# Tuning a nanobody against yeast PCC1

The target is PCC1, a subunit of the EKC/KEOPS complex of Saccharomyces cerevisiae.

Target sequence: MTSKREKSLDHTLELKIPFETERQATIATKVLSPDPILKPQDFQVDYSSEKNVMLVQFRSIDDRVLRVGVSSIIDSIKTIVEAMDVLS

Starting nanobody, numbered sequentially: QVQLQESGGGLVQPGGSLRLSCAASGFTFSRALWGWVRQAPGEGREWVSAIVTGDGSTYYADSVKGRFTIARDNVKNTLYLLMDSLKSDDTAVYYCARVQVKYPPFPTVKLYWGQGTQVTVSS

The two are predicted to dock like this:
């Protein structure tokens, strides 16, 4: 196989994370959103929020990278949710 | 080596003012949620105010809006909480807290706490 598959981010996943309040979802979205200058070539994550729900959209070059990236980001989301529990 | 150190607490009369400070050291990344959490006797913890270091967005609990102001000094790497029109209900231990984000190659998040500083509003 000599074909070039670089930059094809066609393996995707979407998570919807409910927070207790709209403020919490907004804060989490802003904190987790990637720095614009730090854009990995083989994996991309987009965060947005509407009301109390944060939408997380994953795009990856293959399933292995997707699984690793999603697992890492779920751990980060868990930490933020625990921090938000202190907020309540 | 990562540290958050609060100062500025004390005893003040109702209607008075205080400024809390939180000096940060050992953080190499700037993306964070950085703010103040308070805990009154017999109560749970409550975020009072926070700033998102990336875009400077600020947040306030409804109970303190219009009375408290959060500010950051990037040169001194210090966070402030300016508290005006203090009430007895503001009596609590105030903790500086930081939700730090790192990006190698996926975001990881860690929560840091200071030791706390006592604020007492009493006549």
């Amino acid at each position: 196989m000599t074909s070039k598959r670089e930059k094809s981010l066609d393996h995707t996943l979407e998570l919807k994370i409910p927070f207790e309040t709209e403020r919490q979802a907004t804060i989490a979205t802003k904190v987790l959103s990637p720095d614009p200058i730090l854009k990995p070539q083989d994996f991309q994550v987009d965060y947005s929020s509407e009301k109390n729900v944060m939408l997380v959209q994953f795009r990856s070059i293959d399933d292995r990278v997707l699984r690793v990236g999603v697992s890492s980001i779920i751990d980060s989301i868990k930490t933020i949710v625990e921090a938000m529990d202190v907020l309540s | 080596q990562v540290q958050l150190q609060e100062s500025g607490g004390g005893l003040v009369q109702p209607g008075g003012s205080l400024r809390l400070s939180c000096a940060a050291s050992g953080f190499t990344f700037s993306r964070a949620l950085w703010g103040w959490v308070r805990q009154a006797p017999g109560e749970g913890r409550e975020w009072v105010s926070a700033i998102v270091t990336g875009d400077g967005s600020t947040y306030y609990a409804d109970s303190v809006k219009g009375r408290f102001t959060i500010a950051r000094d990037n040169v001194k790497n210090t966070l402030y909480l300016l508290m005006d029109s203090l009430k007895s209900d503001d009596t609590a231990v105030y903790y500086c807290a930081r939700v730090q984000v790192k990006y190698p190659p996926f975001p990881t998040v860690k929560l840091y706490w200071g030791q706390g500083t006592q604020v007492t509003v009493s006549s």

All structures and changes in binding described here come from computation rather than measurement.

## Trial 1

What does Val52Ile + Lys110Ala do, enlarging a CDR2 side chain and trimming one in CDR3?

Predicted affinity is about the same, so the starting nanobody remains the parent sequence, the best design so far. Ile52 keeps valine's contact with target Val31 and also reaches Lys30, but that lysine loses its salt bridge to binder Asp55, possibly offsetting the gain. Position 110 only grazes target Thr79 as either residue.

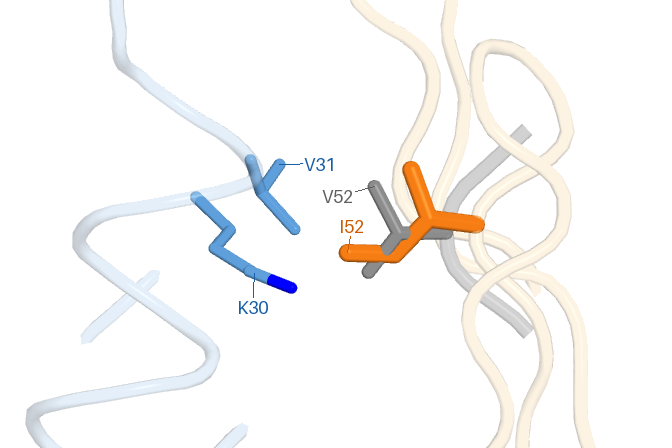
Val52Ile beside target Lys30 and Val31, with the old side chain gray, the new one orange and target residues blue. These views use one predicted model apiece and draw its polar contacts as dashes; the text goes by what most predictions agree on, which may be fewer bonds.

## Trial 2

How does Arg31Leu + Leu33Tyr + Asp55Lys fare, reshaping CDR1 and reversing a CDR2 charge?

It roughly matches the parent sequence in silico and is set aside. Leu31 loses arginine's hydrogen bonds to the target backbone at Lys30 and Ser33, and Lys55 gives up the salt bridge to target Lys30. The larger Tyr33 may compensate: it retains target Ile27, adds Val31 and Leu87, and hydrogen-bonds to the Leu87 backbone.

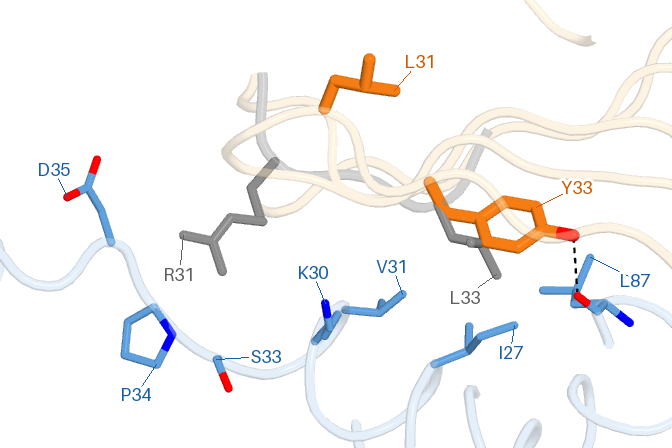
Leu33Tyr and Arg31Leu with target residues including Ile27, Lys30, Val31 and Leu87.

## Trial 3

What happens when Ser57Trp + Val99Trp + Tyr103Asn redistributes aromatic rings across CDR2 and CDR3?

Predicted affinity falls, and the mutations are dropped. Where valine only brushes the target, Trp99 meets a hydrophobic patch of Ile27, Val31, Ile80, Ala83 and Met84. However, Trp57 rests against target Lys30 without serine's hydrogen bond, Asn103 keeps target Leu38 but loses Pro34, and binder Arg31 loses its bonds to the target backbone. These losses may outweigh the added packing.

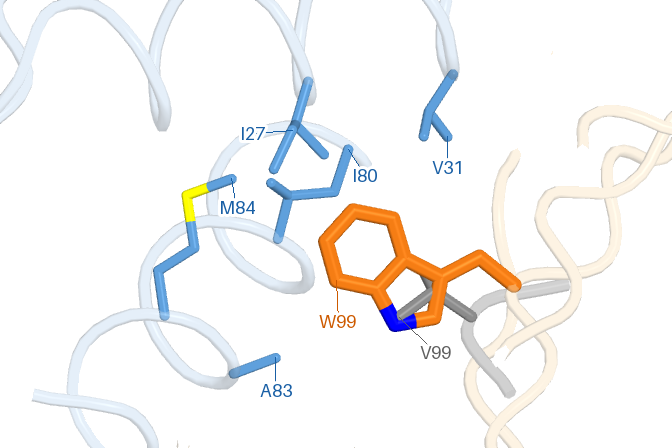
Val99Trp among target Ile27, Val31, Ile80, Ala83 and Met84.

## Trial 4

What follows from Arg31Glu + Phe106Trp + Thr108Gln + Val109Lys, a CDR1 charge reversal with a bulkier CDR3?

This design is expected to be a weaker binder and is not kept. Glu31 touches target Val31 and Pro34 but cannot donate arginine's hydrogen bonds. Trp106 trades target Val68 for a hydrogen bond to Ser72, and Gln108 bonds to target Asp75. Lys109 leaves target Ile80 and forms a salt bridge with Asp35. The nanobody also shifts position, so the new polar contacts may come at the expense of the original fit.

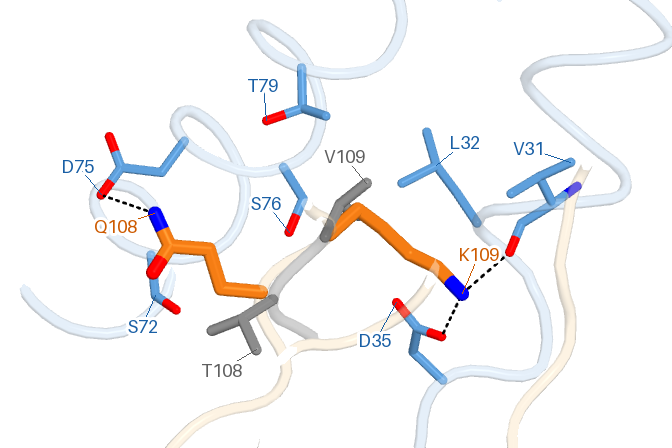
Val109Lys and Thr108Gln with target residues including Val31, Asp35, Asp75 and Ser76.

## Trial 5

How do the polar side chains of Arg31Lys + Val101Asn + Tyr103Lys + Thr108His behave in CDR1 and CDR3?

Predicted binding hardly moves, and the parent sequence stands. Lys31 lies against target Val31 without reproducing arginine's hydrogen bonds, Lys103 loses tyrosine's contacts, and His108 stays peripheral. Asn101 replaces a nonpolar contact with hydrogen bonds to the target backbone at Val31 and Leu32, which may make up the difference.

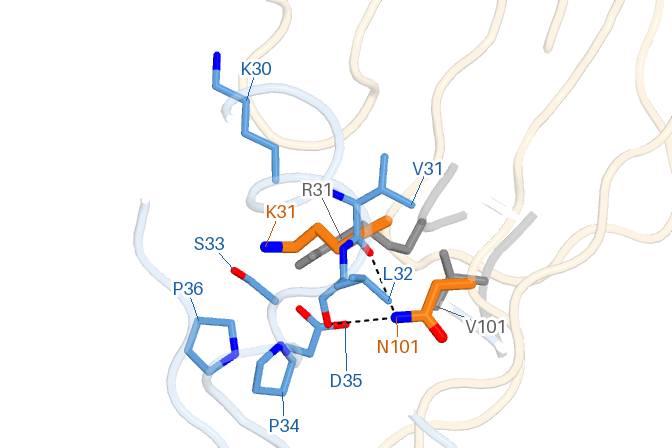
Arg31Lys and Val101Asn along the target stretch from Lys30 to Pro36.

## Trial 6

What comes of Ser57Glu + Val109Thr, adding an acid to CDR2 and a hydroxyl to CDR3?

Predicted affinity rises slightly, making this the new parent sequence. Glu57 turns a hydrogen bond with target Lys30 into a salt bridge. Thr109, similar in shape to valine, preserves the fit against target Ser76, Thr79 and Ile80 while adding a hydrogen bond to Ser76. Either mutation could account for the small gain.

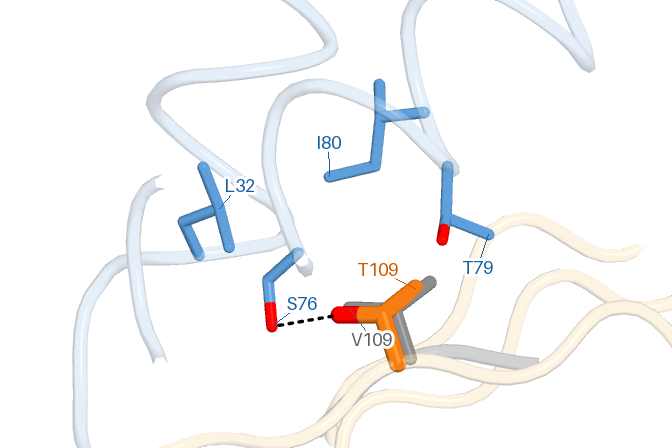
Val109Thr near target Leu32, Ser76, Thr79 and Ile80.

## Trial 7

Where does Pro105Lys + Thr108Ile lead, with both mutations in CDR3?

The modelled interface is about as good as before, and neither is retained. Proline only skims target Pro40, whereas Lys105 lies against it and forms a salt bridge with Asp42. Ile108 remains marginal. Binder Arg31 meanwhile loses the salt bridge it makes with target Asp35 in the parent sequence, so one charge pair may simply replace another.

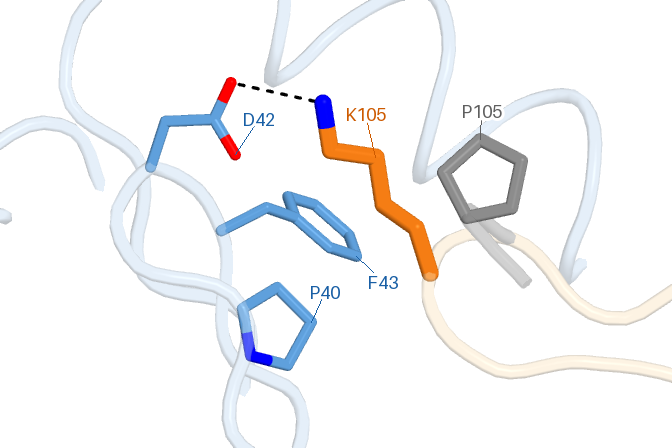
Pro105Lys beside target Pro40, Asp42 and Phe43.

## Trial 8

What is the effect of Phe29Ser + Glu57Ser, removing a CDR1 ring and restoring the CDR2 serine?

The pair is predicted to diminish binding and is discarded. Position 29 has no lasting target contact either way, while Ser57 returns from a salt bridge to a hydrogen bond with target Lys30. Elsewhere, binder Arg31 loses target Asp35, and binder Tyr103 loses a bond to the target Leu32 backbone. The cost cannot be assigned to either mutation alone.

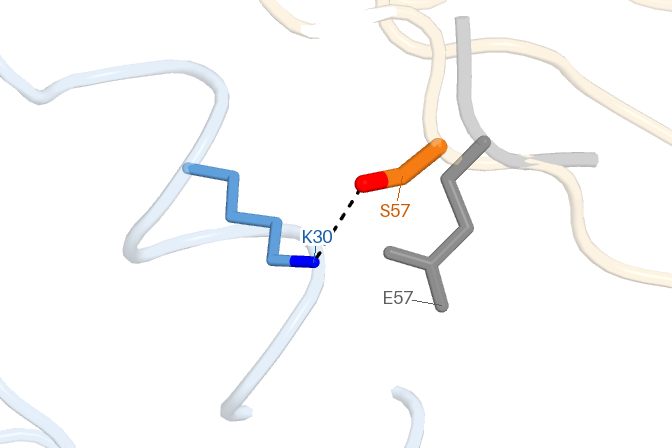
Glu57Ser next to target Lys30.

## Trial 9

How does Gly54Ser + Glu57Ser + Pro104Arg + Pro105Lys perform, with serines in CDR2 and basic residues in CDR3?

It outperforms the parent sequence in silico and takes its place. The direct contacts do not explain why: Ser54 only grazes target Lys30, Ser33 and Pro34, Ser57 again gives up the salt bridge, and neither Arg104 nor Lys105 holds a steady contact. Replacing the prolines may let CDR3 settle differently. Evidently, the modelled interface can do without Glu57.

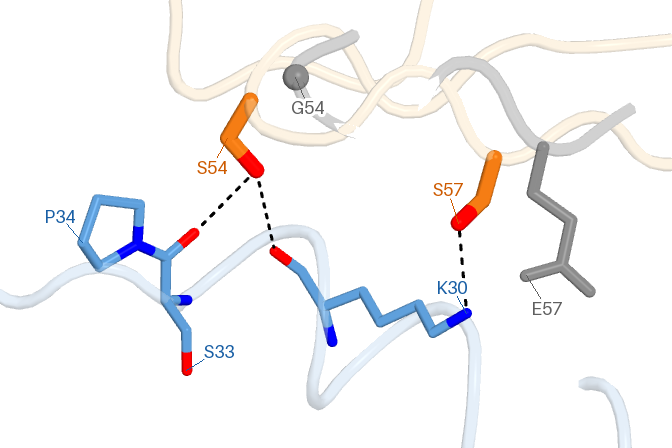
Glu57Ser and Gly54Ser near target Lys30, Ser33 and Pro34.

## Trial 10

What happens when Phe29Ser + Ser30Gly + Lys110Ser shrinks side chains in CDR1 and CDR3?

The modelled interface improves, and all three mutations are carried forward. Binder positions 29 and 30 make no steady target contact before or after, and position 110 still just brushes target Thr79. The effect may be indirect, since neighboring binder Arg31 moves its hydrogen bonds along the target backbone from Leu32 and Pro34 to Lys30 and Ser33. Phe29Ser has now accompanied both a loss and a gain, so its own contribution is unclear.

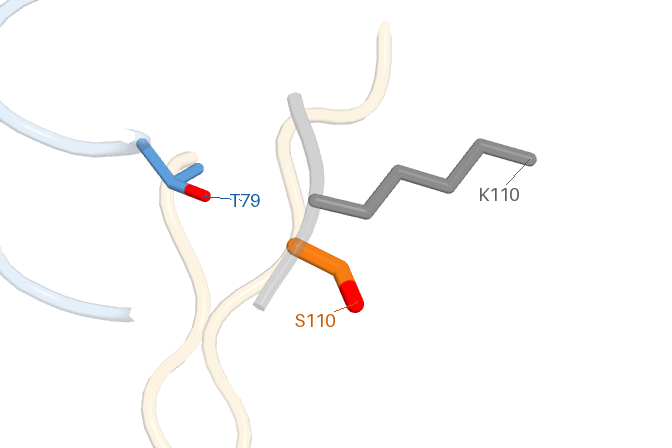
Lys110Ser beside target Thr79.

## Trial 11

What does Gln100Asp + Lys105Tyr + Thr109Val do by making CDR3 less positive and restoring its valine?

Predicted affinity falls sharply, so the parent sequence stays. In that parent, Lys105 now contacts target Pro40, Asp42 and Phe43, with a salt bridge to Asp42, and Tyr105 keeps none of this. Val109 touches target Ile80 but lacks threonine's hydrogen bond to Ser76. These losses may add up, although Asp100, out of contact like the glutamine before it, could also disturb the loop.

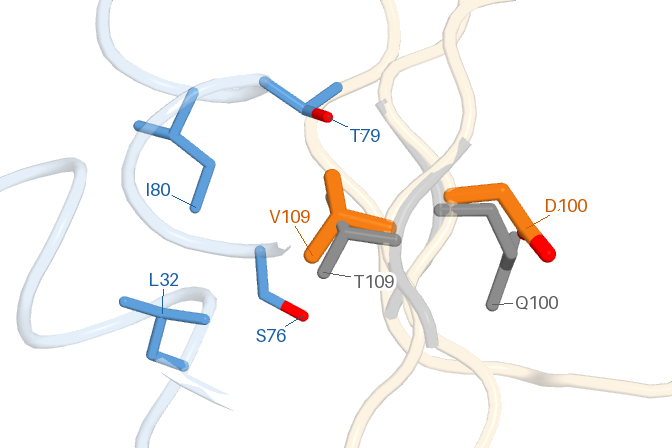
Thr109Val and Gln100Asp with target Leu32, Ser76, Thr79 and Ile80.

## Trial 12

How does the same CDR3 tyrosine fare within Lys105Tyr + Thr108Ile + Ser110Arg?

Predicted affinity is essentially unchanged, and the set is not adopted. This time Tyr105 hydrogen-bonds to target Asp42, perhaps standing in for the salt bridge. Positions 108 and 110 remain at the fringe, near target Ser76 and Thr79. Losing Lys105 therefore seems insufficient by itself to explain the previous trial's large drop.

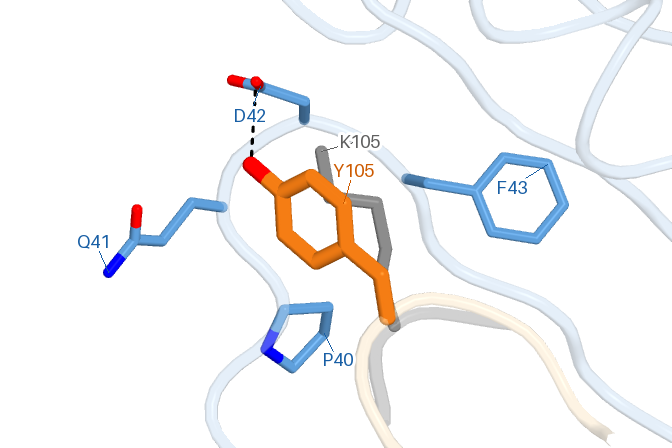
Lys105Tyr beside target Pro40, Gln41, Asp42 and Phe43.

## Trial 13

What results from Arg31Tyr + Leu33Ile + Tyr59Ile, which makes CDR1 and CDR2 less polar?

The design underperforms in silico and is dropped. Tyr31 rests on target Pro34, giving up arginine's bonds to the target backbone and its salt bridge with Asp35. Ile59 keeps target Ile27 but loses Arg23 and the hydrogen bond to Lys30. Ile33 adds a contact with target Val31, apparently too little to repay the polar losses.

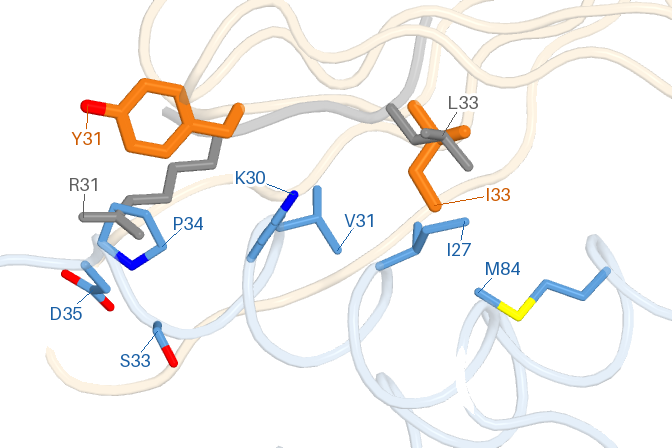
Arg31Tyr and Leu33Ile with target residues including Ile27, Val31, Pro34 and Asp35.

## Trial 14

What about Asp55Tyr + Ser110Tyr, placing a ring in each of CDR2 and CDR3?

The modelled interface deteriorates, and neither mutation is kept. Asp55 forms a salt bridge with target Lys30, which the uncharged Tyr55 scarcely reaches, and Tyr110 loses even the light touch on target Thr79. Other trials lose the Asp55 bridge without a net penalty, so added bulk or the broken pairing of binder Arg31 with target Asp35 may also contribute.

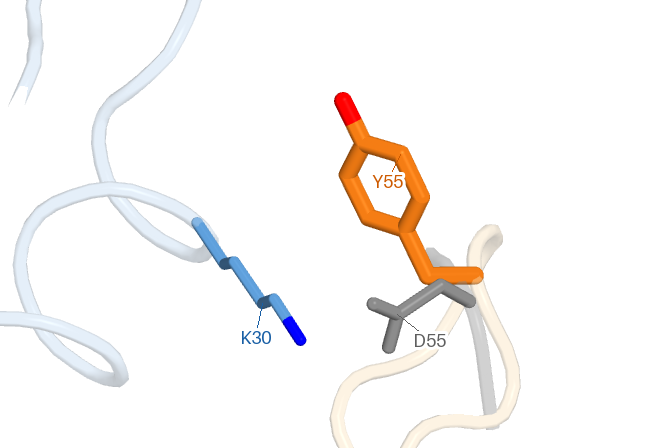
Asp55Tyr next to target Lys30.

## The final design and what PCC1 favors

The best design comes from trial 10 and is expected to be a far stronger binder than the starting nanobody, with a confidently modelled interface. It carries Phe29Ser + Ser30Gly + Gly54Ser + Pro104Arg + Pro105Lys + Val109Thr + Lys110Ser.

Final sequence: QVQLQESGGGLVQPGGSLRLSCAASGFTSGRALWGWVRQAPGEGREWVSAIVTSDGSTYYADSVKGRFTIARDNVKNTLYLLMDSLKSDDTAVYYCARVQVKYRKFPTTSLYWGQGTQVTVSS

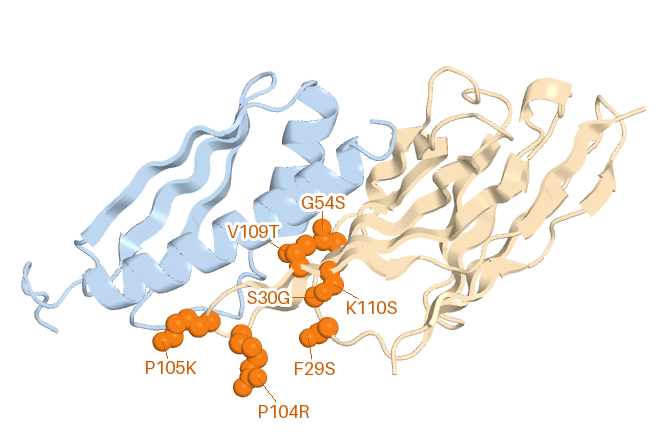
The whole final complex, with the target pale blue, the binder pale orange and side chains that differ from the start as orange spheres.

The predictions favor a CDR3 that combines nonpolar packing with well-placed polar groups. Binder Phe106 and Pro107 cover target Phe43 and the helix face from Val68 to Ile73, while Tyr103 meets target Pro34 and Tyr47. A compact, hydroxyl-bearing Thr109 suits target Ser76, and position 105 appears to accept lysine or tyrosine facing target Asp42.

Around target Lys30, the favored binder offers an acidic Asp55 and the hydroxyls of Ser57 and Tyr59, with nonpolar Leu33 and Val52 against target Ile27 and Val31. Binder Arg31 engages both the target backbone and Asp35, and no design that replaces it improves predicted binding.

The predictions argue against trading these polar contacts for bulk, even when new packing appears. They also favor some changes with little direct contact, namely small residues at binder positions 29, 30 and 110 and the set that replaces Pro104 and Pro105, but support these only as combinations.